# A nanobody at the surface of PAI 1

The surface this nanobody covers brings together helices rich in aromatic and aliphatic side chains, several strands, and loops bearing acidic residues. It belongs to protease synthase and sporulation negative regulatory protein PAI 1, from Bacillota. All structures and effects described here come from computational prediction, not measurement.

Target: MEKIEIKKMTVSDAELLQTISIETYRDTFGAYNSEELMRIYLDEAYEINKLMKELQNEQSEFYWAMVDGEIAGYLKLNVDQAQSEKMGDHFLEIERIYVRSAFKANGIGSTLMALAIQRAQEQQKEAIWLGVWEHNHPALRFYKKHGFSHHSEHIFYMGDDAQTDYIFVKKINGGEMNE

Starting nanobody: QVQLQESGGGLVQAGGSLRLSCAASGNTKIIAITGWYRQAPGKERELVASITVDGKTKYADSVKGRFTISRDNAKNTVYLQMNSLKPEDTAVYYCAAQHLVPSGGNRGPRFTEPYWGQGTQVTVSS

A model of the two together, with the target as the first chain:
């Protein structure tokens, strides 16, 4: 079994984070979007000064998963006002959880998920949430395996093409989600 | 933040042609897709044609071969050339534009709800 080490990012990781984020995002969504649309999105979403500000935000945490000194994947967690949607103070968001293609099926995703759960517990959060595209079937299976279930959804249109992002939630031990 | 102004509608005989224009102003640099929609009386609004920022087009089956969507980036204007018009093409035609949502999550690229123009009437007489 390969040894997986976790390293918390700092602002000095911004350029490497940009490179790895673009790589993993293209691997996940590149086949479903035109090249120019992908380029415009990635230039905005992973613009270097934006990433530097995100890395310095005290309500966000970024982590590398490392295998033998190589980056295997990364994790972005948000709380409070850093969350991408208004879910409330008792939630922790997994905004980004990505494994590089060369390292898939090596336990990287499960290790990053365990870290997310640990950080939610340490901050006394009642639940973890994430958004996931309806056709990202590998991710959907992975989240369901880890105790996430459908909470709500957002429908958006690309022209006349309706697409759905699911909001999945996992309750943390002792949390109450009576709504 | 984006304003759309349609022009070029009017009354035309069956078999004729019209060219609709959709001029965009405001923050046009983040427009990812522009489309022409139409709504006939008593019917739902439907997509007629769309064009992405990289020039890829899509057409409703009912207009394929007769309508052409194009874009002039220098003028921030999208056109719909409508040839061989039929009475069934009678409708109010709306231009719509969608921006990218500023989110880098584990979701695909997302778009705003469309920004709509005011519409332009096209009437095709038999």
């Amino acid at each position: 079994m390969e040894k997986i080490e976790i390293k918390k990012m700092t602002v000095s990781d911004a350029e490497l984070l940009q490179t790895i984020s673009i790589e993993t995002y293209r691997d996940t969504f590149g086949a479903y979007n035109s090249e120019e649309l992908m380029r415009i999105y990635l230039d905005e979403a992973y613009e270097i000064n934006k990433l530097m500000k995100e890395l310095q935000n005290e309500q966000s945490e970024f982590y590398w998963a490392m295998v033998d000194g190589e980056i295997a994947g990364y994790l972005k967690l948000n709380v409070d006002q850093a969350q991408s949607e208004k879910m409330g103070d008792h939630f922790l968001e997994i905004e980004r959880i990505y494994v590089r293609s060369a390292f898939k099926a090596n336990g990287i995703g499960s290790t990053l998920m365990a870290l997310a759960i640990q950080r939610a517990q340490e901050q006394q959060k009642e639940a973890i949430w994430l958004g996931v595209w309806e056709h990202n079937h590998p991710a959907l299976r992975f989240y369901k395996k880890h105790g996430f279930s459908h909470h709500s959804e957002h429908i958006f249109y690309m022209g006349d093409d309706a697409q759905t992002d699911y909001i999945f939630v996992k309750k943390i031990n002792g949390g109450e989600m009576n709504e | 933040q984006v304003q759309l102004q349609e022009s070029g509608g009017g009354l035309v005989q069956a078999g004729g042609s019209l060219r609709l224009s959709c001029a965009a102003s405001g923050n046009t640099k983040i427009i990812a897709i522009t489309g022409w929609y139409r709504q006939a009386p008593g019917k739902e609004r439907e997509l007629v044609a769309s064009i992405t920022v990289d020039g890829k087009t899509k057409y409703a089956d009912s207009v394929k071969g007769r309508f052409t969507i194009s874009r002039d980036n220098a003028k921030n204007t999208v056109y719909l050339q409508m040839n061989s018009l039929k009475p069934e093409d009678t409708a109010v035609y709306y231009c719509a534009a969608q921006h990218l949502v500023p989110s880098g999550g584990n979701r695909g690229p997302r778009f705003t709800e469309p920004y709509w123009g005011q519409g332009t009437q096209v009437t095709v007489s038999s």

Residues are numbered sequentially along each chain, not by an antibody scheme. Each design mutates the binder and is compared with the template, the best design so far.

## CDR3 against the strands and aromatic residues

Provided N106→F is present, the binder's predicted hold on the target loosens. In the template, N106 makes a backbone-to-backbone hydrogen bond with target E95, on a strand. The mutant cannot be placed reliably, so its contacts are unknown, though the ring may be too bulky for this close approach. The template keeps N106.

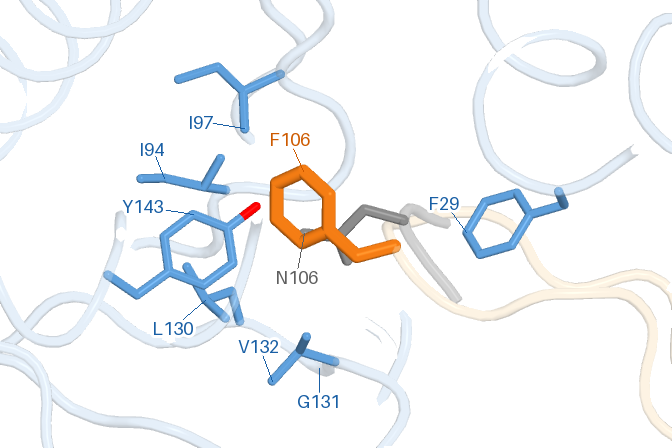
N106→F near target I94, I97 and Y143, with the old side chain gray, the new one orange and target residues blue. Only one of the repeated predictions is pictured each time, with dashes for its possible hydrogen bonds; some don't hold up in repeat predictions, and the text doesn't count them.

R110→Y is likely a setback for predicted binding. R110 lies against target F156 and forms a salt bridge with target D165. Tyrosine lacks both the charge and the flexible reach of arginine, but with no trustworthy model of this complex, the cause stays open. R110 remains.

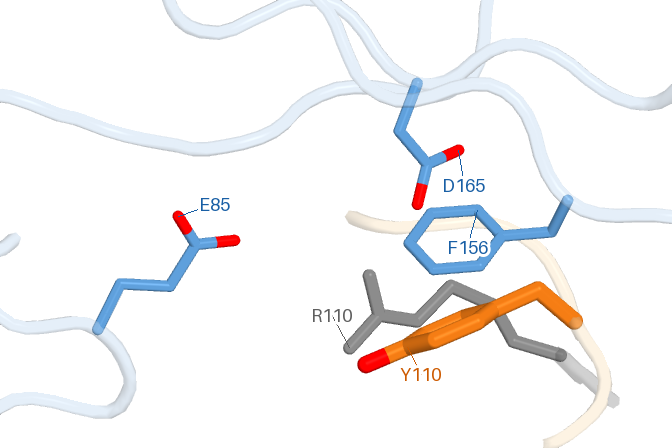
R110→Y with target E85, F156 and D165.

With G108→N in place, the binder is predicted to bind better. Glycine only grazes target Y25, F29 and W133, whereas asparagine rests against F29 and W133 and hydrogen-bonds to target N33. It appears to fill a gap between rings while satisfying a polar neighbor. Elsewhere, binder K29 gains a salt bridge to target E44, and R110 loses its bridge to target D165, which thus seems dispensable. This design becomes the template.

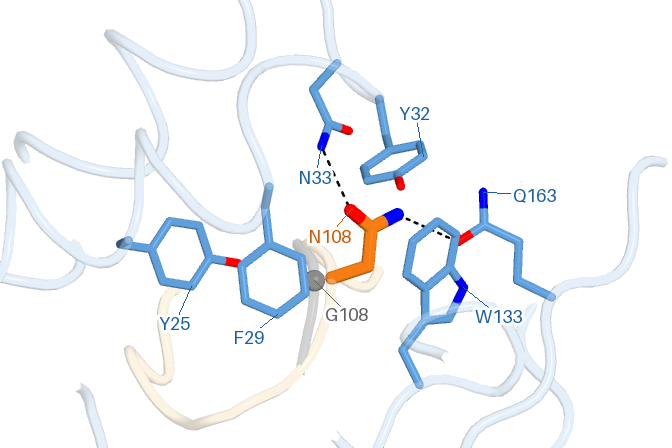
G108→N among target Y25, F29, N33 and W133.

My guess, from the prediction, is that N108→P greatly weakens binding. Proline still meets target F29 and W133 but cannot hydrogen-bond to target N33, and the K29 salt bridge also disappears. Covering the rings seems insufficient, and proline may also force an awkward backbone shape. N108 stays.

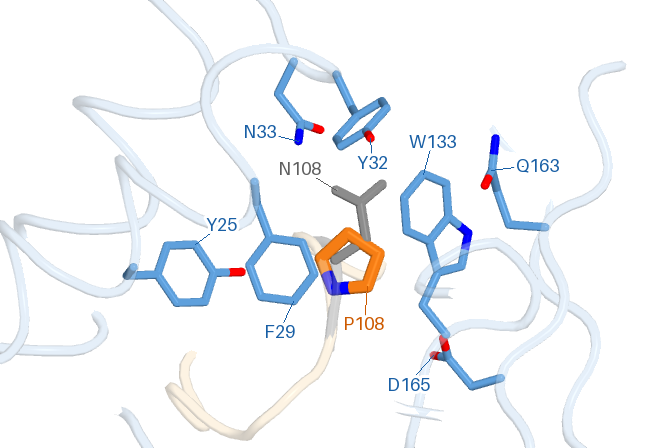
N108→P among target F29, N33 and W133.

Provided Q98→V is present, the modelled hold loosens sharply. Q98, early in CDR3, hydrogen-bonds to the backbone of target Y157 and G159, where a strand runs into a loop. Valine is shorter and has no polar group to do this. That is a plausible cause, although the mutant yields no dependable structure to check. Q98 is retained.

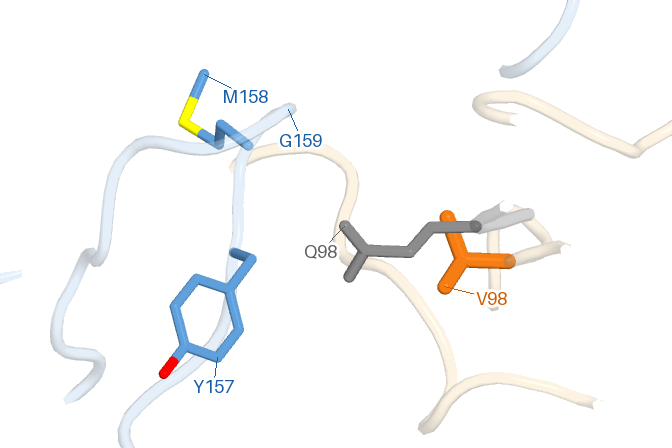
Q98→V beside target Y157, M158 and G159.

## The flanking loops and the middle of CDR3

I30→L, in CDR1, is likely an improvement in predicted binding. Isoleucine touches target I40 and E44 on a helix, while leucine touches only E44. Farther away, the backbone of binder P109 gains a hydrogen bond to target Q163. The local contacts do not explain the gain, which may reflect a small shift in how the binder sits. L30 joins the template.

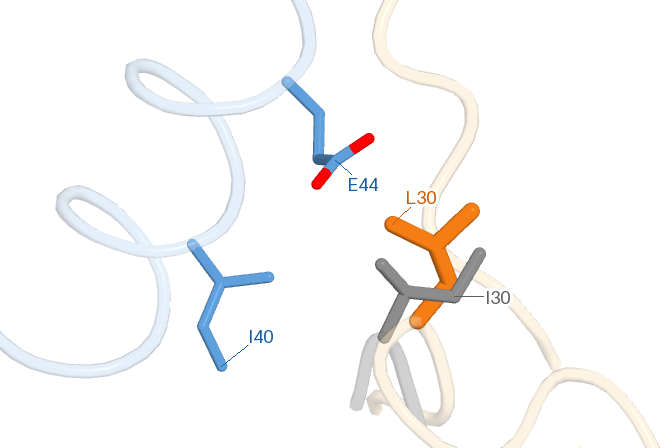
I30→L next to target I40 and E44.

With K58→R and G105→R in place, the binder is expected to bind far worse. In CDR2, arginine preserves the lysine's salt bridges to target D160 and D161. In CDR3, R105 loses the glycine's backbone hydrogen bond to target Y98 and makes little contact in return. Its neighbors suffer too: S103 loses its bond to target R96, and N106 its bonds to target E95 and Y143. This points toward position 105, but the mutations are not tested separately. Neither is kept.

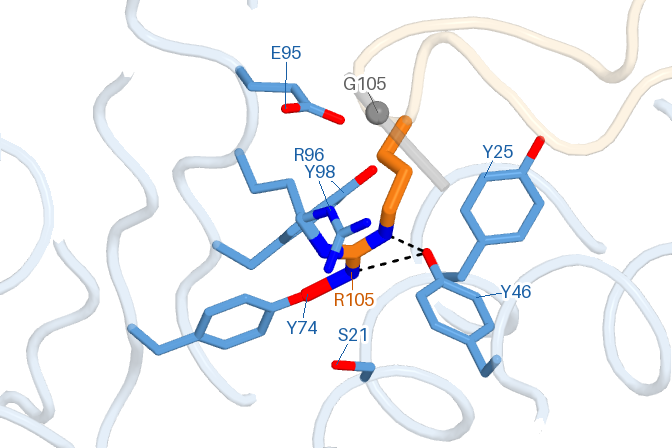
G105→R near target Y25, E95, R96 and Y98.

My guess is that S103→D with P109→I strengthens binding, as the model predicts. D103 keeps the backbone bond to target R96 and adds a hydrogen bond to target Y41. I109, like proline, contacts target N33, L37 and Y41, but it also reaches M38 and makes a backbone bond to Y25, while the bond to Q163 goes. A branched hydrophobic side chain should suit this helical patch, and aspartate is a good partner for a tyrosine hydroxyl. The credit cannot be divided, and both enter the template.

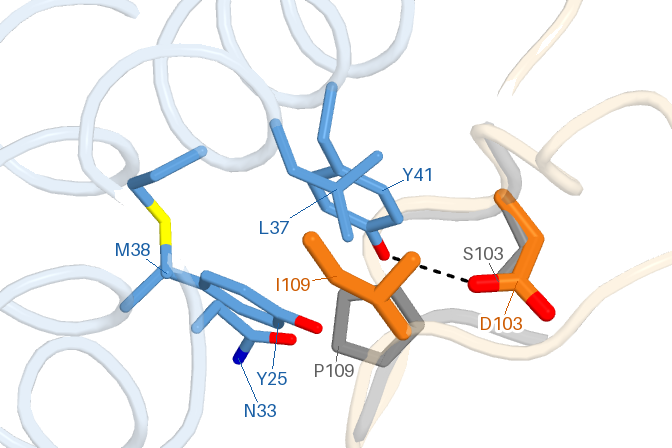
P109→I and S103→D with target Y25, N33, L37, M38 and Y41.

Provided P102→R and N108→V are both present, the predicted hold becomes much looser. R102 gives up proline's contact with target A45 but gains a salt bridge to target E44 and a backbone bond to target K50. V108 touches target F29, W133, F156 and M158, yet loses the hydrogen bond to N33. Binder Q98 and D103 also lose their bonds to target Y157 and Y41, respectively. The result echoes proline at 108, though either mutation could be responsible. Both are discarded.

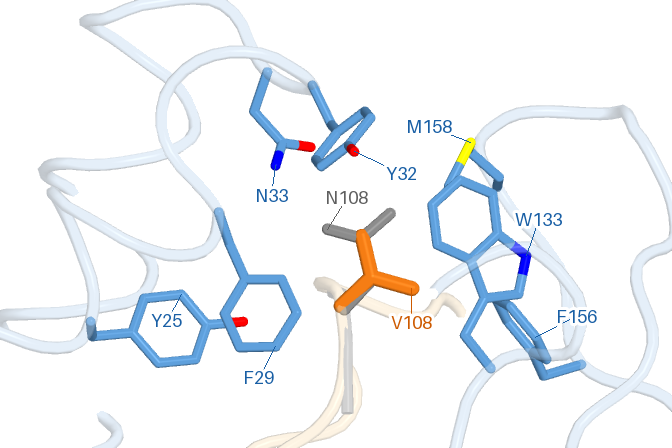
N108→V among target F29, N33, W133, F156 and M158.

D103→S with G105→E is likely a wash for predicted binding. Serine loses the bond to target Y41, but its backbone holds target R96 and K50. E105 trades the backbone bond to target Y98 for a hydrogen bond to target S84 and contact with E95, while binder N106 picks up Y98. Gains and losses may cancel, and position 105 evidently can accept a side chain in this setting. The template is unchanged.

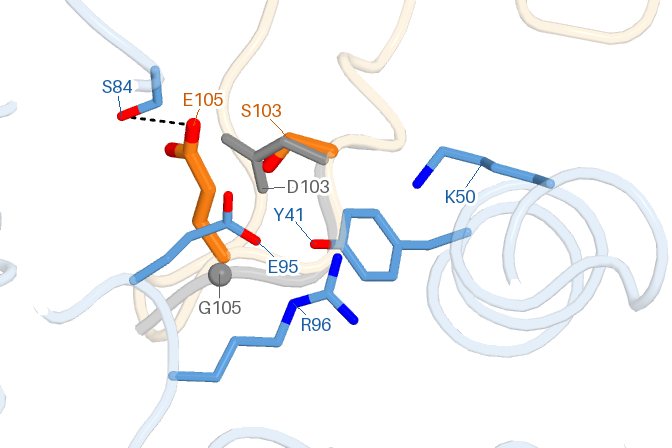
G105→E and D103→S with target Y41, K50, S84, E95 and R96.

## CDR3 and CDR1 along the helices

With N108→G in place, the binder is predicted to bind worse. Glycine gives up the packing against target F29 and W133 and the hydrogen bond to target N33. The salt bridge to target D165 also passes from binder R107 to R110. This reversal supports the value of asparagine even after other positions have changed, and N108 stays.

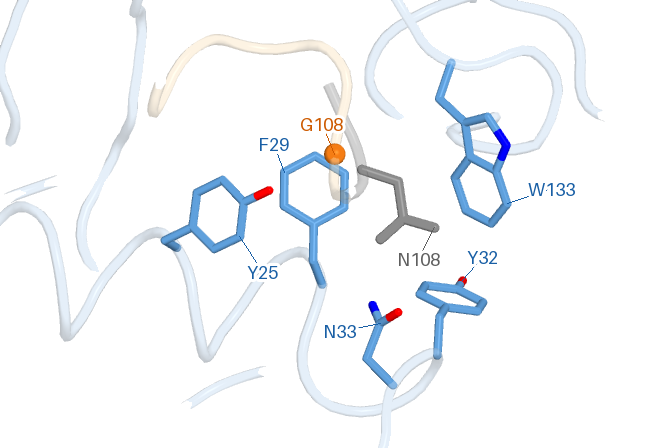
N108→G among target Y25, F29, N33 and W133.

My guess, following the model, is that L100→F weakens binding. Both side chains sit against target L37, I40 and Y41, so the ring finds no new partner. In CDR2, meanwhile, V53 loses contact with target E36 and L37, and D54 shifts from target S34 to E36. The extra bulk may nudge that loop out of place. L100 is kept.

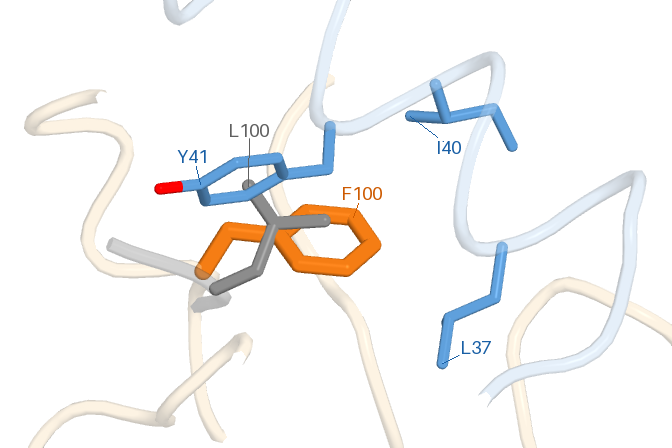
L100→F against target L37, I40 and Y41.

Provided G104→E is present, the computed hold loosens. The glycine backbone hydrogen-bonds to target Y41, Y46 and R96, whereas glutamate only brushes the two tyrosines. Neighboring D103 also loses its bonds to target Y41 and R96. This turn probably needs glycine's small size or backbone freedom, and G104 remains.

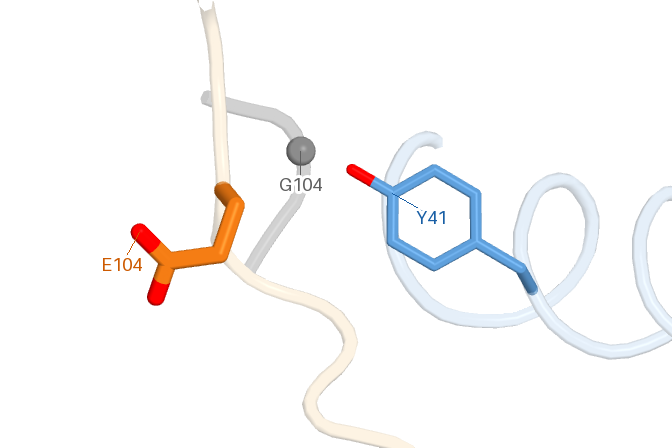
G104→E near target Y41, with the old binder laid onto the new pose.

I33→V, in CDR1, is likely a wash in terms of predicted affinity. Either side chain makes only glancing contact with target G159, so trimming one carbon changes little. Framework residue L47 loses its contact with target D160 at no evident cost. The template keeps I33.

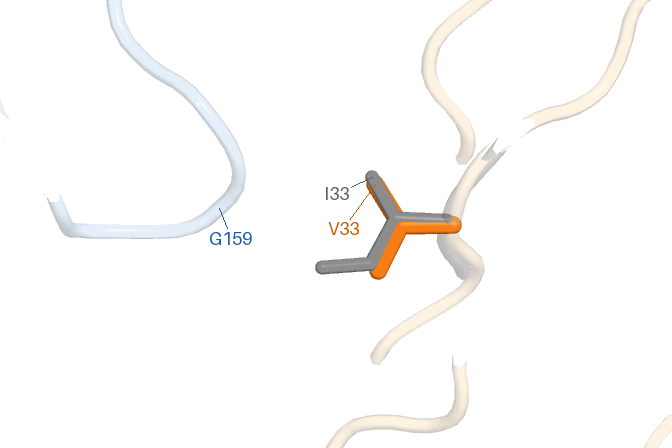
I33→V near target G159.

With G104→I in place, the binder is expected to bind worse. Isoleucine does lean on target Y41, but the glycine's backbone bonds vanish, along with those from D103 to target Y41 and R96. Since a charged and a hydrophobic replacement disrupt the same bonds, the problem is probably geometry more than polarity. G104 stays.

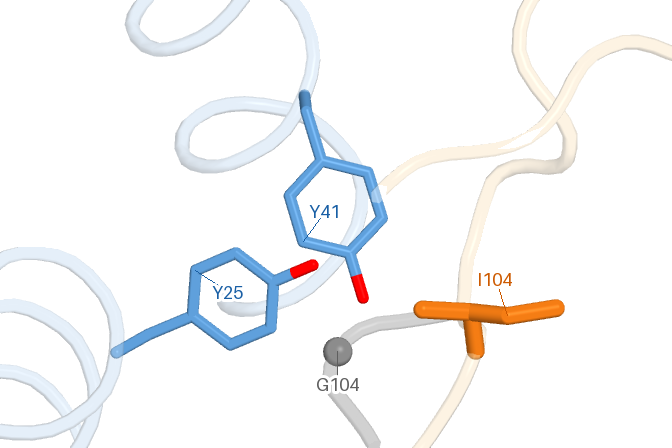
G104→I near target Y25 and Y41, with the old binder laid onto the new pose.

My guess is that K29→M with I33→V weakens binding, in line with the prediction. In this template K29 only skims target I40, as does methionine, and binder position 33 remains marginal to target G159. Because I33→V alone is about neutral, suspicion falls on K29→M or the combination. Losing a positive charge near the acidic helix could matter, but the contacts offer no explanation. Neither mutation is adopted.

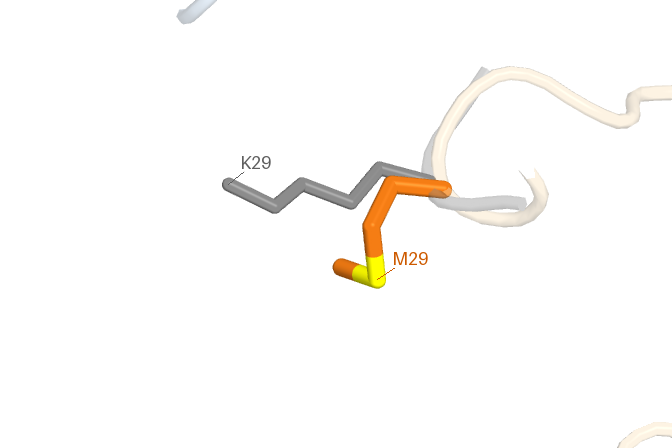
K29→M, with no target residue close enough to be drawn.

## The whole interface

The best design carries I30→L, S103→D, G108→N and P109→I. It is predicted to bind far better than the starting nanobody, with a confidently modelled interface.

Final nanobody: QVQLQESGGGLVQAGGSLRLSCAASGNTKLIAITGWYRQAPGKERELVASITVDGKTKYADSVKGRFTISRDNAKNTVYLQMNSLKPEDTAVYYCAAQHLVPDGGNRNIRFTEPYWGQGTQVTVSS

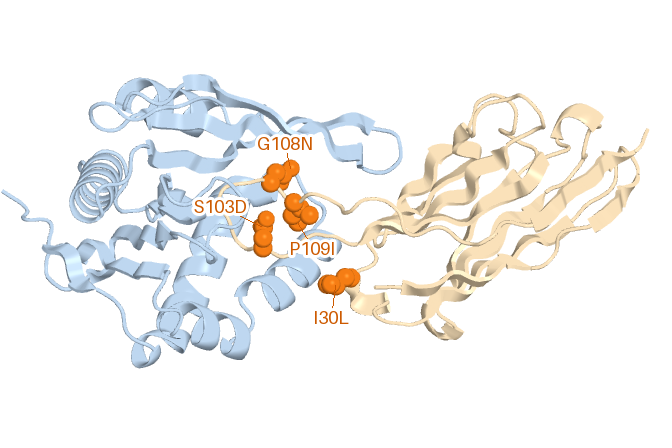
The final complex, with the target pale blue, the binder pale orange and side chains that differ from the start as orange spheres.

The predictions favor a binder whose CDR3 carries most of the interface. They favor glutamine at 98 to reach the backbone of target Y157 and G159, glycine at 104 for backbone bonds to target Y41, Y46 and R96, and asparagine at 106 along the strand bearing target E95. At 108, asparagine does best of the residues tried, apparently because it both covers target F29 and W133 and bonds to N33.

On the helices, the models favor aliphatic side chains: leucine at 100, leucine over isoleucine at 30, and isoleucine at 109, whose support comes only in combination with aspartate at 103. Arginine is preferred to tyrosine at 110. Binder R107 and K58 supply positive charge for target E85, D165 and D160, although their individual contributions are not isolated.

The predictions disfavor aromatic replacements at 100, 106 and 110, valine at 98, bulky side chains at 104, and residues at 108 that give up the polar bond. Added contact is a poor trade here when it displaces the hydrogen bonds that seat CDR3.